The target is ClpS, the bacterial ATP-dependent Clp protease adapter protein.

Target sequence: MSSTDLDRSPHFTPNTTLDESPESVSKKPSLYDVIMLNDDYTPMDFVTKILQTIFHLSEFDSQQLMMTIHTEGQGHCGTYSFDVANTKILEVKEAAQKEGHPLQCKLNPAESDDE

Starting binder sequence: MEEEEARRVLEKMERQFAKIYERIIRRGGRSERGRRELEELEELMRRFKELVEELLREERRRA

Predicted starting complex, target first:
Amino acid sequence: MSSTDLDRSPHFTPNTTLDESPESVSKKPSLYDVIMLNDDYTPMDFVTKILQTIFHLSEFDSQQLMMTIHTEGQGHCGTYSFDVANTKILEVKEAAQKEGHPLQCKLNPAESDDE
Amino acid sequence: MEEEEARRVLEKMERQFAKIYERIIRRGGRSERGRRELEELEELMRRFKELVEELLREERRRA
């Protein structure tokens, strides 16, 4: 019963198929997309500020992305290593919670066939 | 930013503006919150047009 490190990969749940391949074949993505999700409560200027301060987008790109998040329901904020992407998601969550907003992001494996 | 690209970007943003505007109206655009959201959206669109114009002006100076 070694549950002190819940994030250790050897103890993944059975609904994952991570042990389907040899360990020499890299099936884990090295990069992850951070996707911001739309909601009906977070102010538009807060979203734009987060995109600029946490994801370092220009004001121009931040406004375009904010509008896309609203129209499409989500938008791609950036692509980072697993640890950096998770840090960005936590920063967004903490900033939003501090002001009482439900803004969230999710993490998707990035497609490596995009060169 | 080139003038052709600016036109495309502005057209895209105006379509997105219209979609968001309609959604705010449907959620209760007559409420105080909805009215503030519409005002914020209009201000953001105005600011965006200013940013595009600034980028075009900078491109002309560099050329």

Every structure and binding effect described here is a computed prediction rather than a measurement.

## Mutant 1

What happens when the starting binder takes E37→K and L55→G, both in helix 2?

Prediction: Computed binding goes up, and this mutant becomes the current lead. E37 only grazes target D40 and M44, whereas K37 hydrogen-bonds to the D40 backbone. A positive side chain plausibly suits this acidic spot better. G55 gives up the leucine's contact with target F60, and binder L44 shifts from target M44 to M66 and M67. The lysine is the likelier benefit, though neither replacement is tested alone.

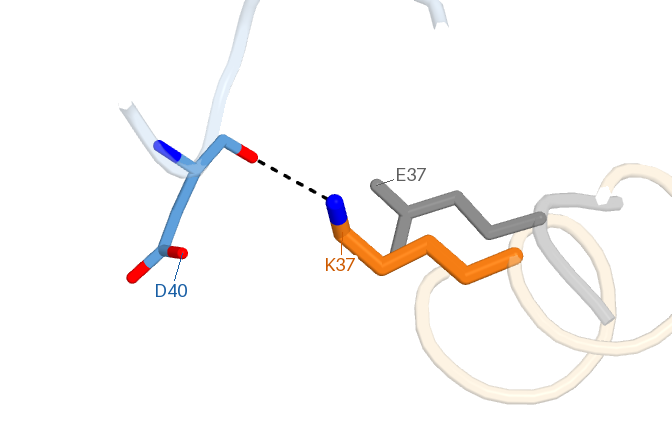
E37→K beside target D40, with the old side chain gray, the new one orange and the target blue. Each close-up shows one of several predicted models, with close polar atoms joined by dashes; the description keeps to bonds found in a majority of the models.

## Mutant 2

How does R33→V, in helix 2, compare with the current lead?

Prediction: It is expected to be a much weaker binder and is set aside. R33 hydrogen-bonds to the backbone of target D40 and rests against Y41, while valine makes no lasting contact. Binder R27 also loses its salt bridge to D40. Valine is probably too short to reach this target loop.

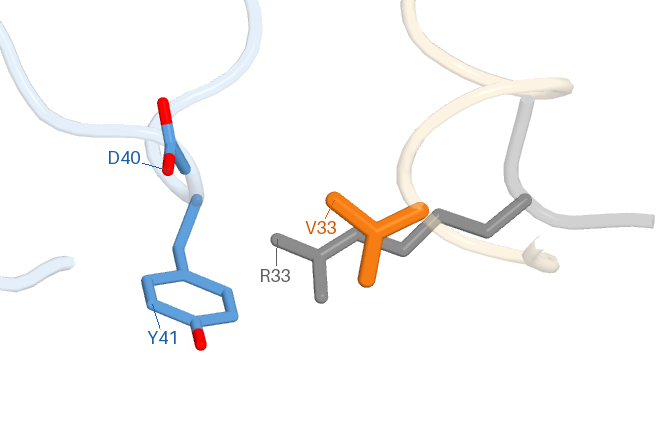
R33→V with target D40 and Y41.

## Mutant 3

What do E40→P and R47→K do together in helix 2?

Prediction: The calculation strongly disfavors the pair, so the lead stays. In the lead, E40 lies against target P43 and M44 and hydrogen-bonds to the backbone of M44 and D45, while R47 forms a salt bridge with target E59. The mutant cannot be placed reliably, so its contacts are unknown. Lysine keeps the charge and proline tends to disrupt helices, making proline the more natural suspect.

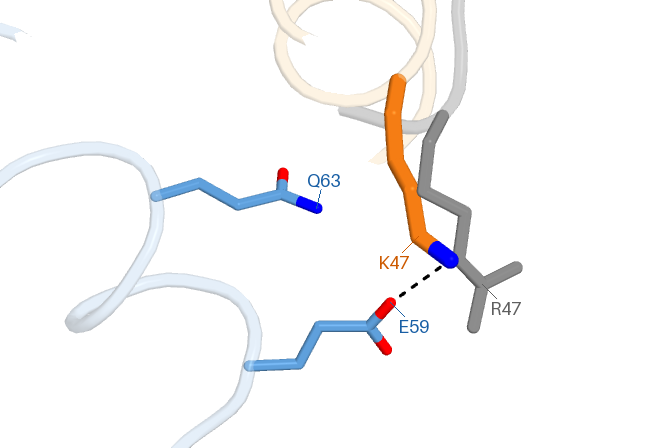
R47→K with target E59 and Q63.

## Mutant 4

Does G55→K, late in helix 2, change predicted binding?

Prediction: Predicted binding is stronger, and K55 joins the current lead. Glycine offers the target nothing, whereas lysine lies against target F60. Its long hydrocarbon stem can cover an aromatic ring while leaving the charge in water. Lysine also favors a helix more than glycine does, which may contribute.

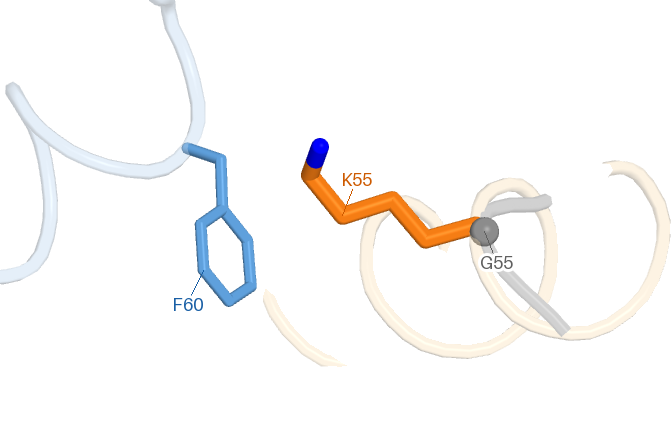
G55→K with target F60.

## Mutant 5

Where does a mutant with F17→Q in helix 1 and L41→F in helix 2 rank?

Prediction: It ranks far lower and is not kept. Binder position 17 only brushes target M67 with either side chain. L41 touches both target M44 and M67, but F41 retains only M44. Binder M45 picks up M67, and binder M1 leaves target F60. The ring may fit poorly between the methionines, or losing F17 may loosen the binder's own core.

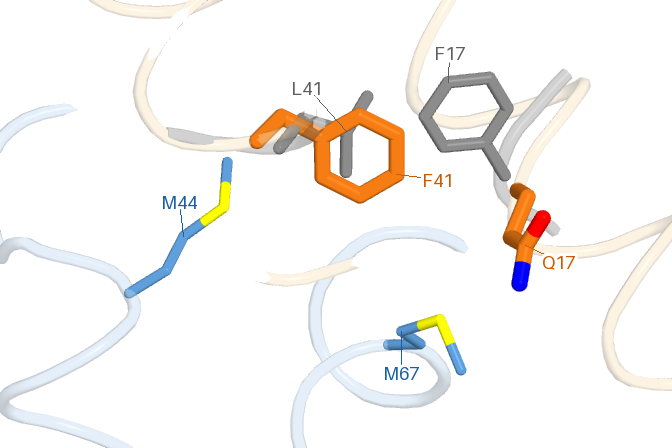
L41→F and F17→Q with target M44 and M67.

## Mutant 6

What is the effect of E40→T alone, in helix 2?

Prediction: The calculation favors it, making it the current lead. Binder E40 touches target M44 and hydrogen-bonds to its backbone, but also holds a negative charge near target D45. The small, neutral threonine sits against D45 instead. Relief from charge repulsion appears to outweigh the lost hydrogen bond.

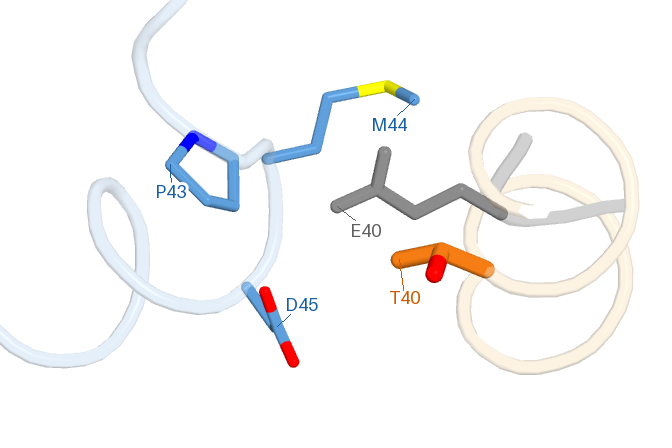
E40→T with target P43, M44 and D45.

## Mutant 7

How does the binder fare with I24→S in helix 1 and L44→I in helix 2?

Prediction: Computed binding is about the same, and the lead is unchanged. I24 has only a glancing contact with target M44, and serine has no persistent one. I44 keeps the leucine's contact with M44 and adds target Q63 and M66. Binder K37 and T40 now touch M44, but K37 loses its hydrogen bond to the target D40 backbone. These gains and losses may cancel.

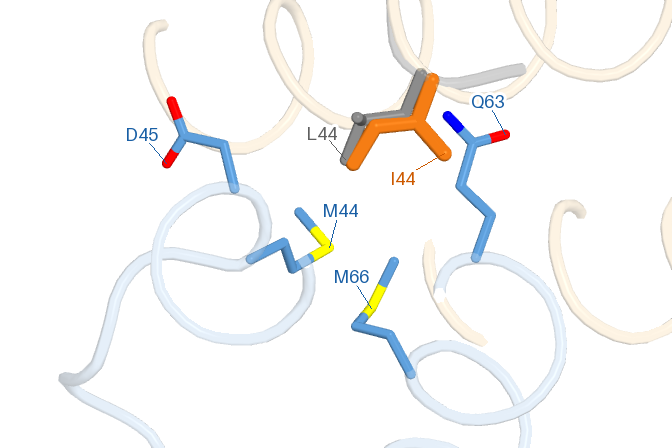
L44→I with target M44, D45, Q63 and M66.

## Mutant 8

What follows from K19→H in helix 1 together with R47→T in helix 2?

Prediction: Predicted binding is much weaker, so both replacements are dropped. Histidine touches target T71 just as K19 does. Threonine, however, is short and uncharged, and it merely skims target E59 and Q63 where R47 makes a salt bridge to E59. New contacts from binder F48 to Q63 and V52 to target F60 do not compensate. The lost salt bridge is the likeliest cause, although H19 could contribute.

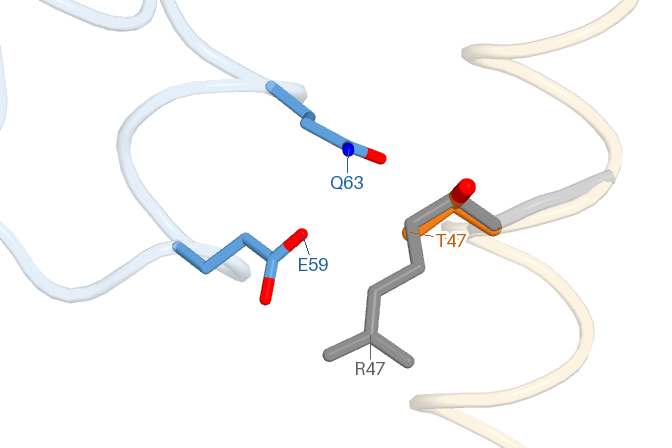
R47→T with target E59 and Q63.

## Mutant 9

What about G28→F in helix 1 combined with R33→F in helix 2?

Prediction: This mutant is expected to be a stronger binder and takes over as the current lead. G28 has no stable contact, while F28 lies against target D40 and Y41. F33 maintains the arginine's contact with Y41, and binder L44 gains target D45. The rings plausibly shelter the tyrosine together, with F33 providing reach that valine lacked. Their individual shares are unknown.

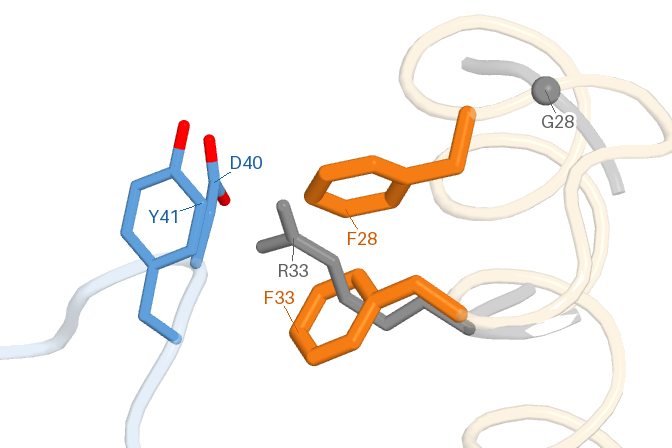
R33→F and G28→F with target D40 and Y41.

## Mutant 10

How do V9→Y and M13→V, both in helix 1, affect the ranking?

Prediction: The mutant ranks far below the current lead, which stands. V9 is only loosely near target F60 and Q64, whereas tyrosine meets F60 and hydrogen-bonds to Q64. M13 spans target Q64 and M67, but valine reaches only M67. Binder M1 also loses F60, L41 loses M67, and Q16 loses its hydrogen bond to target T68. The shorter residue at 13, the bulkier one at 9, or both may unsettle the fit.

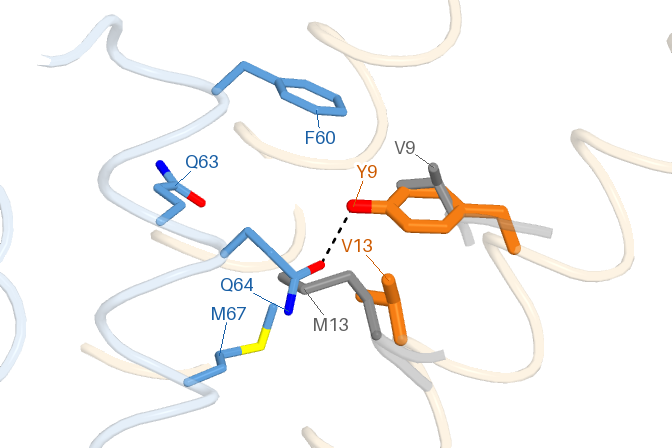
M13→V and V9→Y with target F60, Q63, Q64 and M67.

## Mutant 11

Does V9→I, in helix 1, make a difference?

Prediction: Computed binding holds roughly level, and V9 is retained. The slightly larger isoleucine turns a marginal contact with target F60 into a firmer one, and binder L44 gains target Q63. These additions bring no clear benefit, suggesting that position 9 is peripheral.

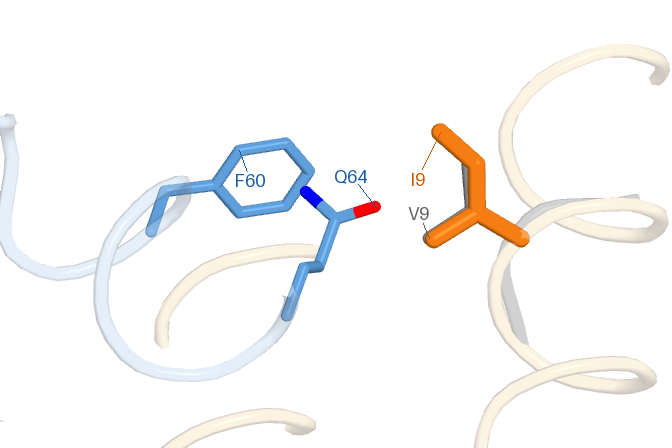
V9→I with target F60 and Q64.

## Mutant 12

What does F28→W do in helix 1?

Prediction: It ranks about even with the current lead, which keeps F28. Phenylalanine touches target D40 and Y41, while tryptophan touches only D40, and binder L44 gains target Q63. Either ring seems acceptable, so direct contact with Y41 from this position may be dispensable.

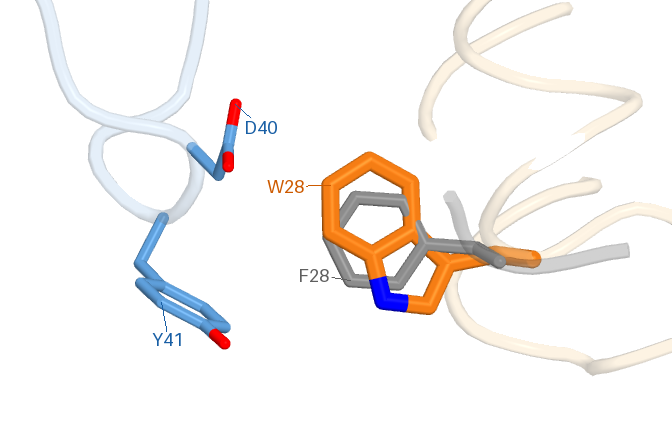
F28→W with target D40 and Y41.

## Mutant 13

How does L44→I, in helix 2, fare on its own?

Prediction: Predicted binding is essentially unchanged, so leucine stays. Binder L44 contacts target M44 and D45, whereas isoleucine contacts M44, Q63 and M66. The backbone of binder F48 also gains a hydrogen bond to Q63. As in mutant 7, these similarly sized hydrophobic residues appear interchangeable despite their different neighbors.

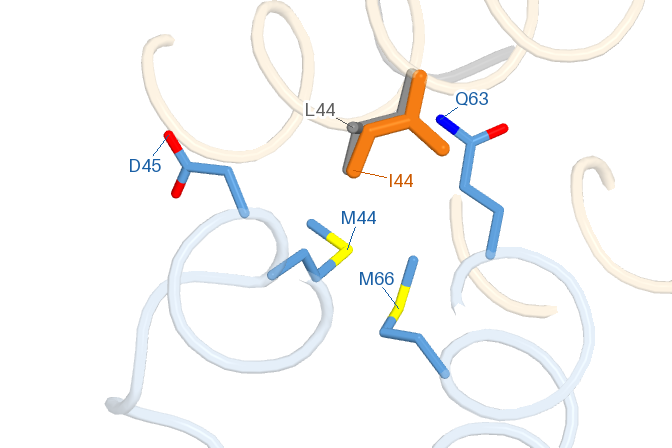
L44→I with target M44, D45, Q63 and M66.

## Mutant 14

What results from F33→Y and L41→S, both in helix 2?

Prediction: Computed binding goes down sharply, and the mutant is discarded. Y33 preserves the ring contact with target Y41 and adds a hydrogen bond to its backbone. Small, polar S41 hardly reaches target M44 and loses the leucine's contact with M67. Binder Q16, K19 and L44 also lose their links to target T68, T71 and D45, respectively. Serine is the likelier culprit, since mutant 5 also loses L41 and fares badly, but neither case isolates it.

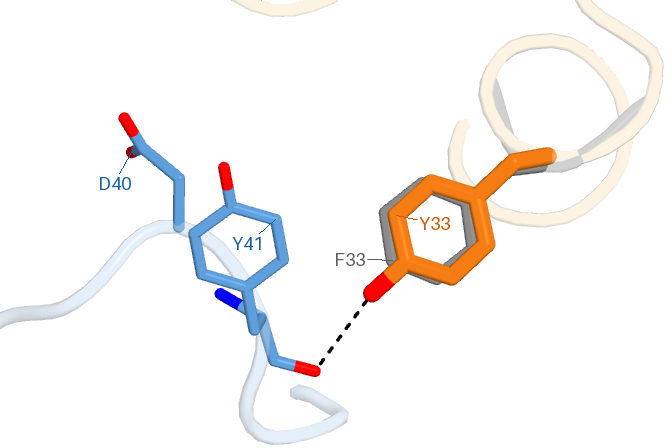
F33→Y with target D40 and Y41.

## Mutant 15

How does the calculation treat I20→V in helix 1 with F48→K in helix 2?

Prediction: The pair is heavily disfavored, leaving the lead as it is. Valine keeps target M67 and H70 but loses the isoleucine's contact with T71. F48 covers target F60, Q63 and Q64; lysine keeps F60 and hydrogen-bonds to Q64 but leaves Q63. Binder M13 also loses Q64 and M67. Fresh contacts, including a hydrogen bond from binder Q16 to Q64, apparently cannot make up for the reduced hydrophobic cover. Either replacement could be responsible.

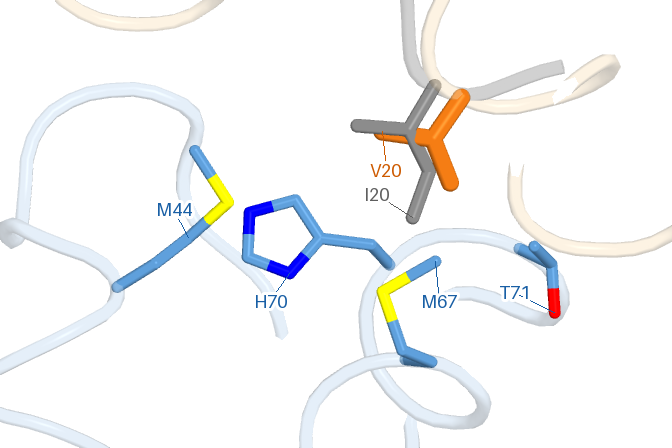
I20→V with target M44, M67, H70 and T71.

## Mutant 16

What changes with Q16→L in helix 1?

Prediction: The calculation shows no clear preference, and Q16 remains. Leucine touches target M67 and T71 as glutamine does, but cannot hydrogen-bond to T68. Binder V9 gains target F60, and L44 gains target Q63. The hydrogen bond seems expendable when a nonpolar side chain fills the same space.

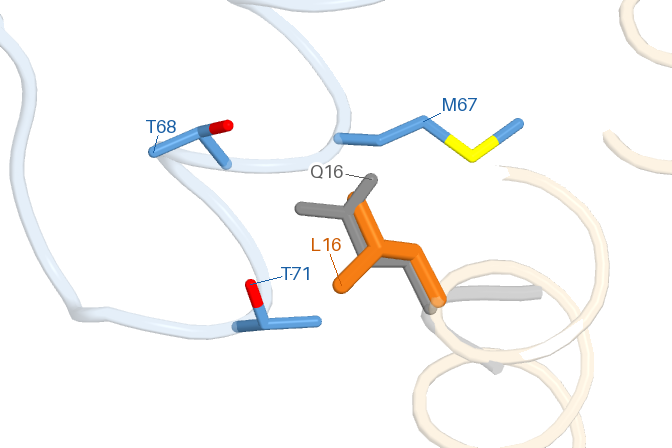
Q16→L with target M67, T68 and T71.

## What ClpS wants from a binder

The best design overall is mutant 9, which carries G28→F, R33→F, E37→K, E40→T and L55→K. Its predicted binding is much stronger than that of the starting binder, and its interface is modelled with confidence.

Final binder sequence: MEEEEARRVLEKMERQFAKIYERIIRRFGRSEFGRRKLETLEELMRRFKELVEEKLREERRRA

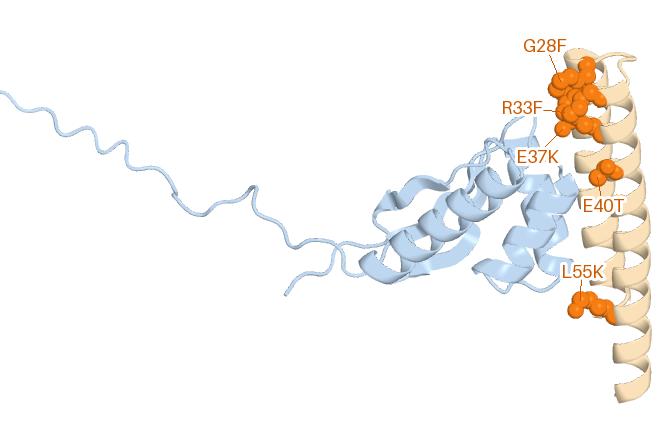
The final complex, with the target pale blue, the binder pale orange and side chains that differ from the start as orange spheres.

The predictions favor hydrophobic cover over the target's helical surface: binder L41 against M44 and M67, M13 against Q64 and M67, I20 against M67, H70 and T71, and F48 against F60, Q63 and Q64. Mutants that alter these binder residues rank far lower, though each carries a second replacement. Binder position 44 accepts leucine or isoleucine, position 16 glutamine or leucine, and position 9 valine or isoleucine. At 55, lysine beside target F60 is preferred to glycine.

At the target's D40–Y41 loop, the calculation favors large side chains, with phenylalanine at binder position 33 and phenylalanine or tryptophan at 28. It also favors respecting the target's negative charges, with binder R27 and K37 near D40, R47 opposite E59, and neutral T40 beside D45.

The predictions argue against an acidic residue facing target D45, valine at binder position 33 and, less certainly, proline within helix 2 or the loss of R47. An added contact or hydrogen bond does not by itself improve computed binding, especially when the hydrophobic center loses cover.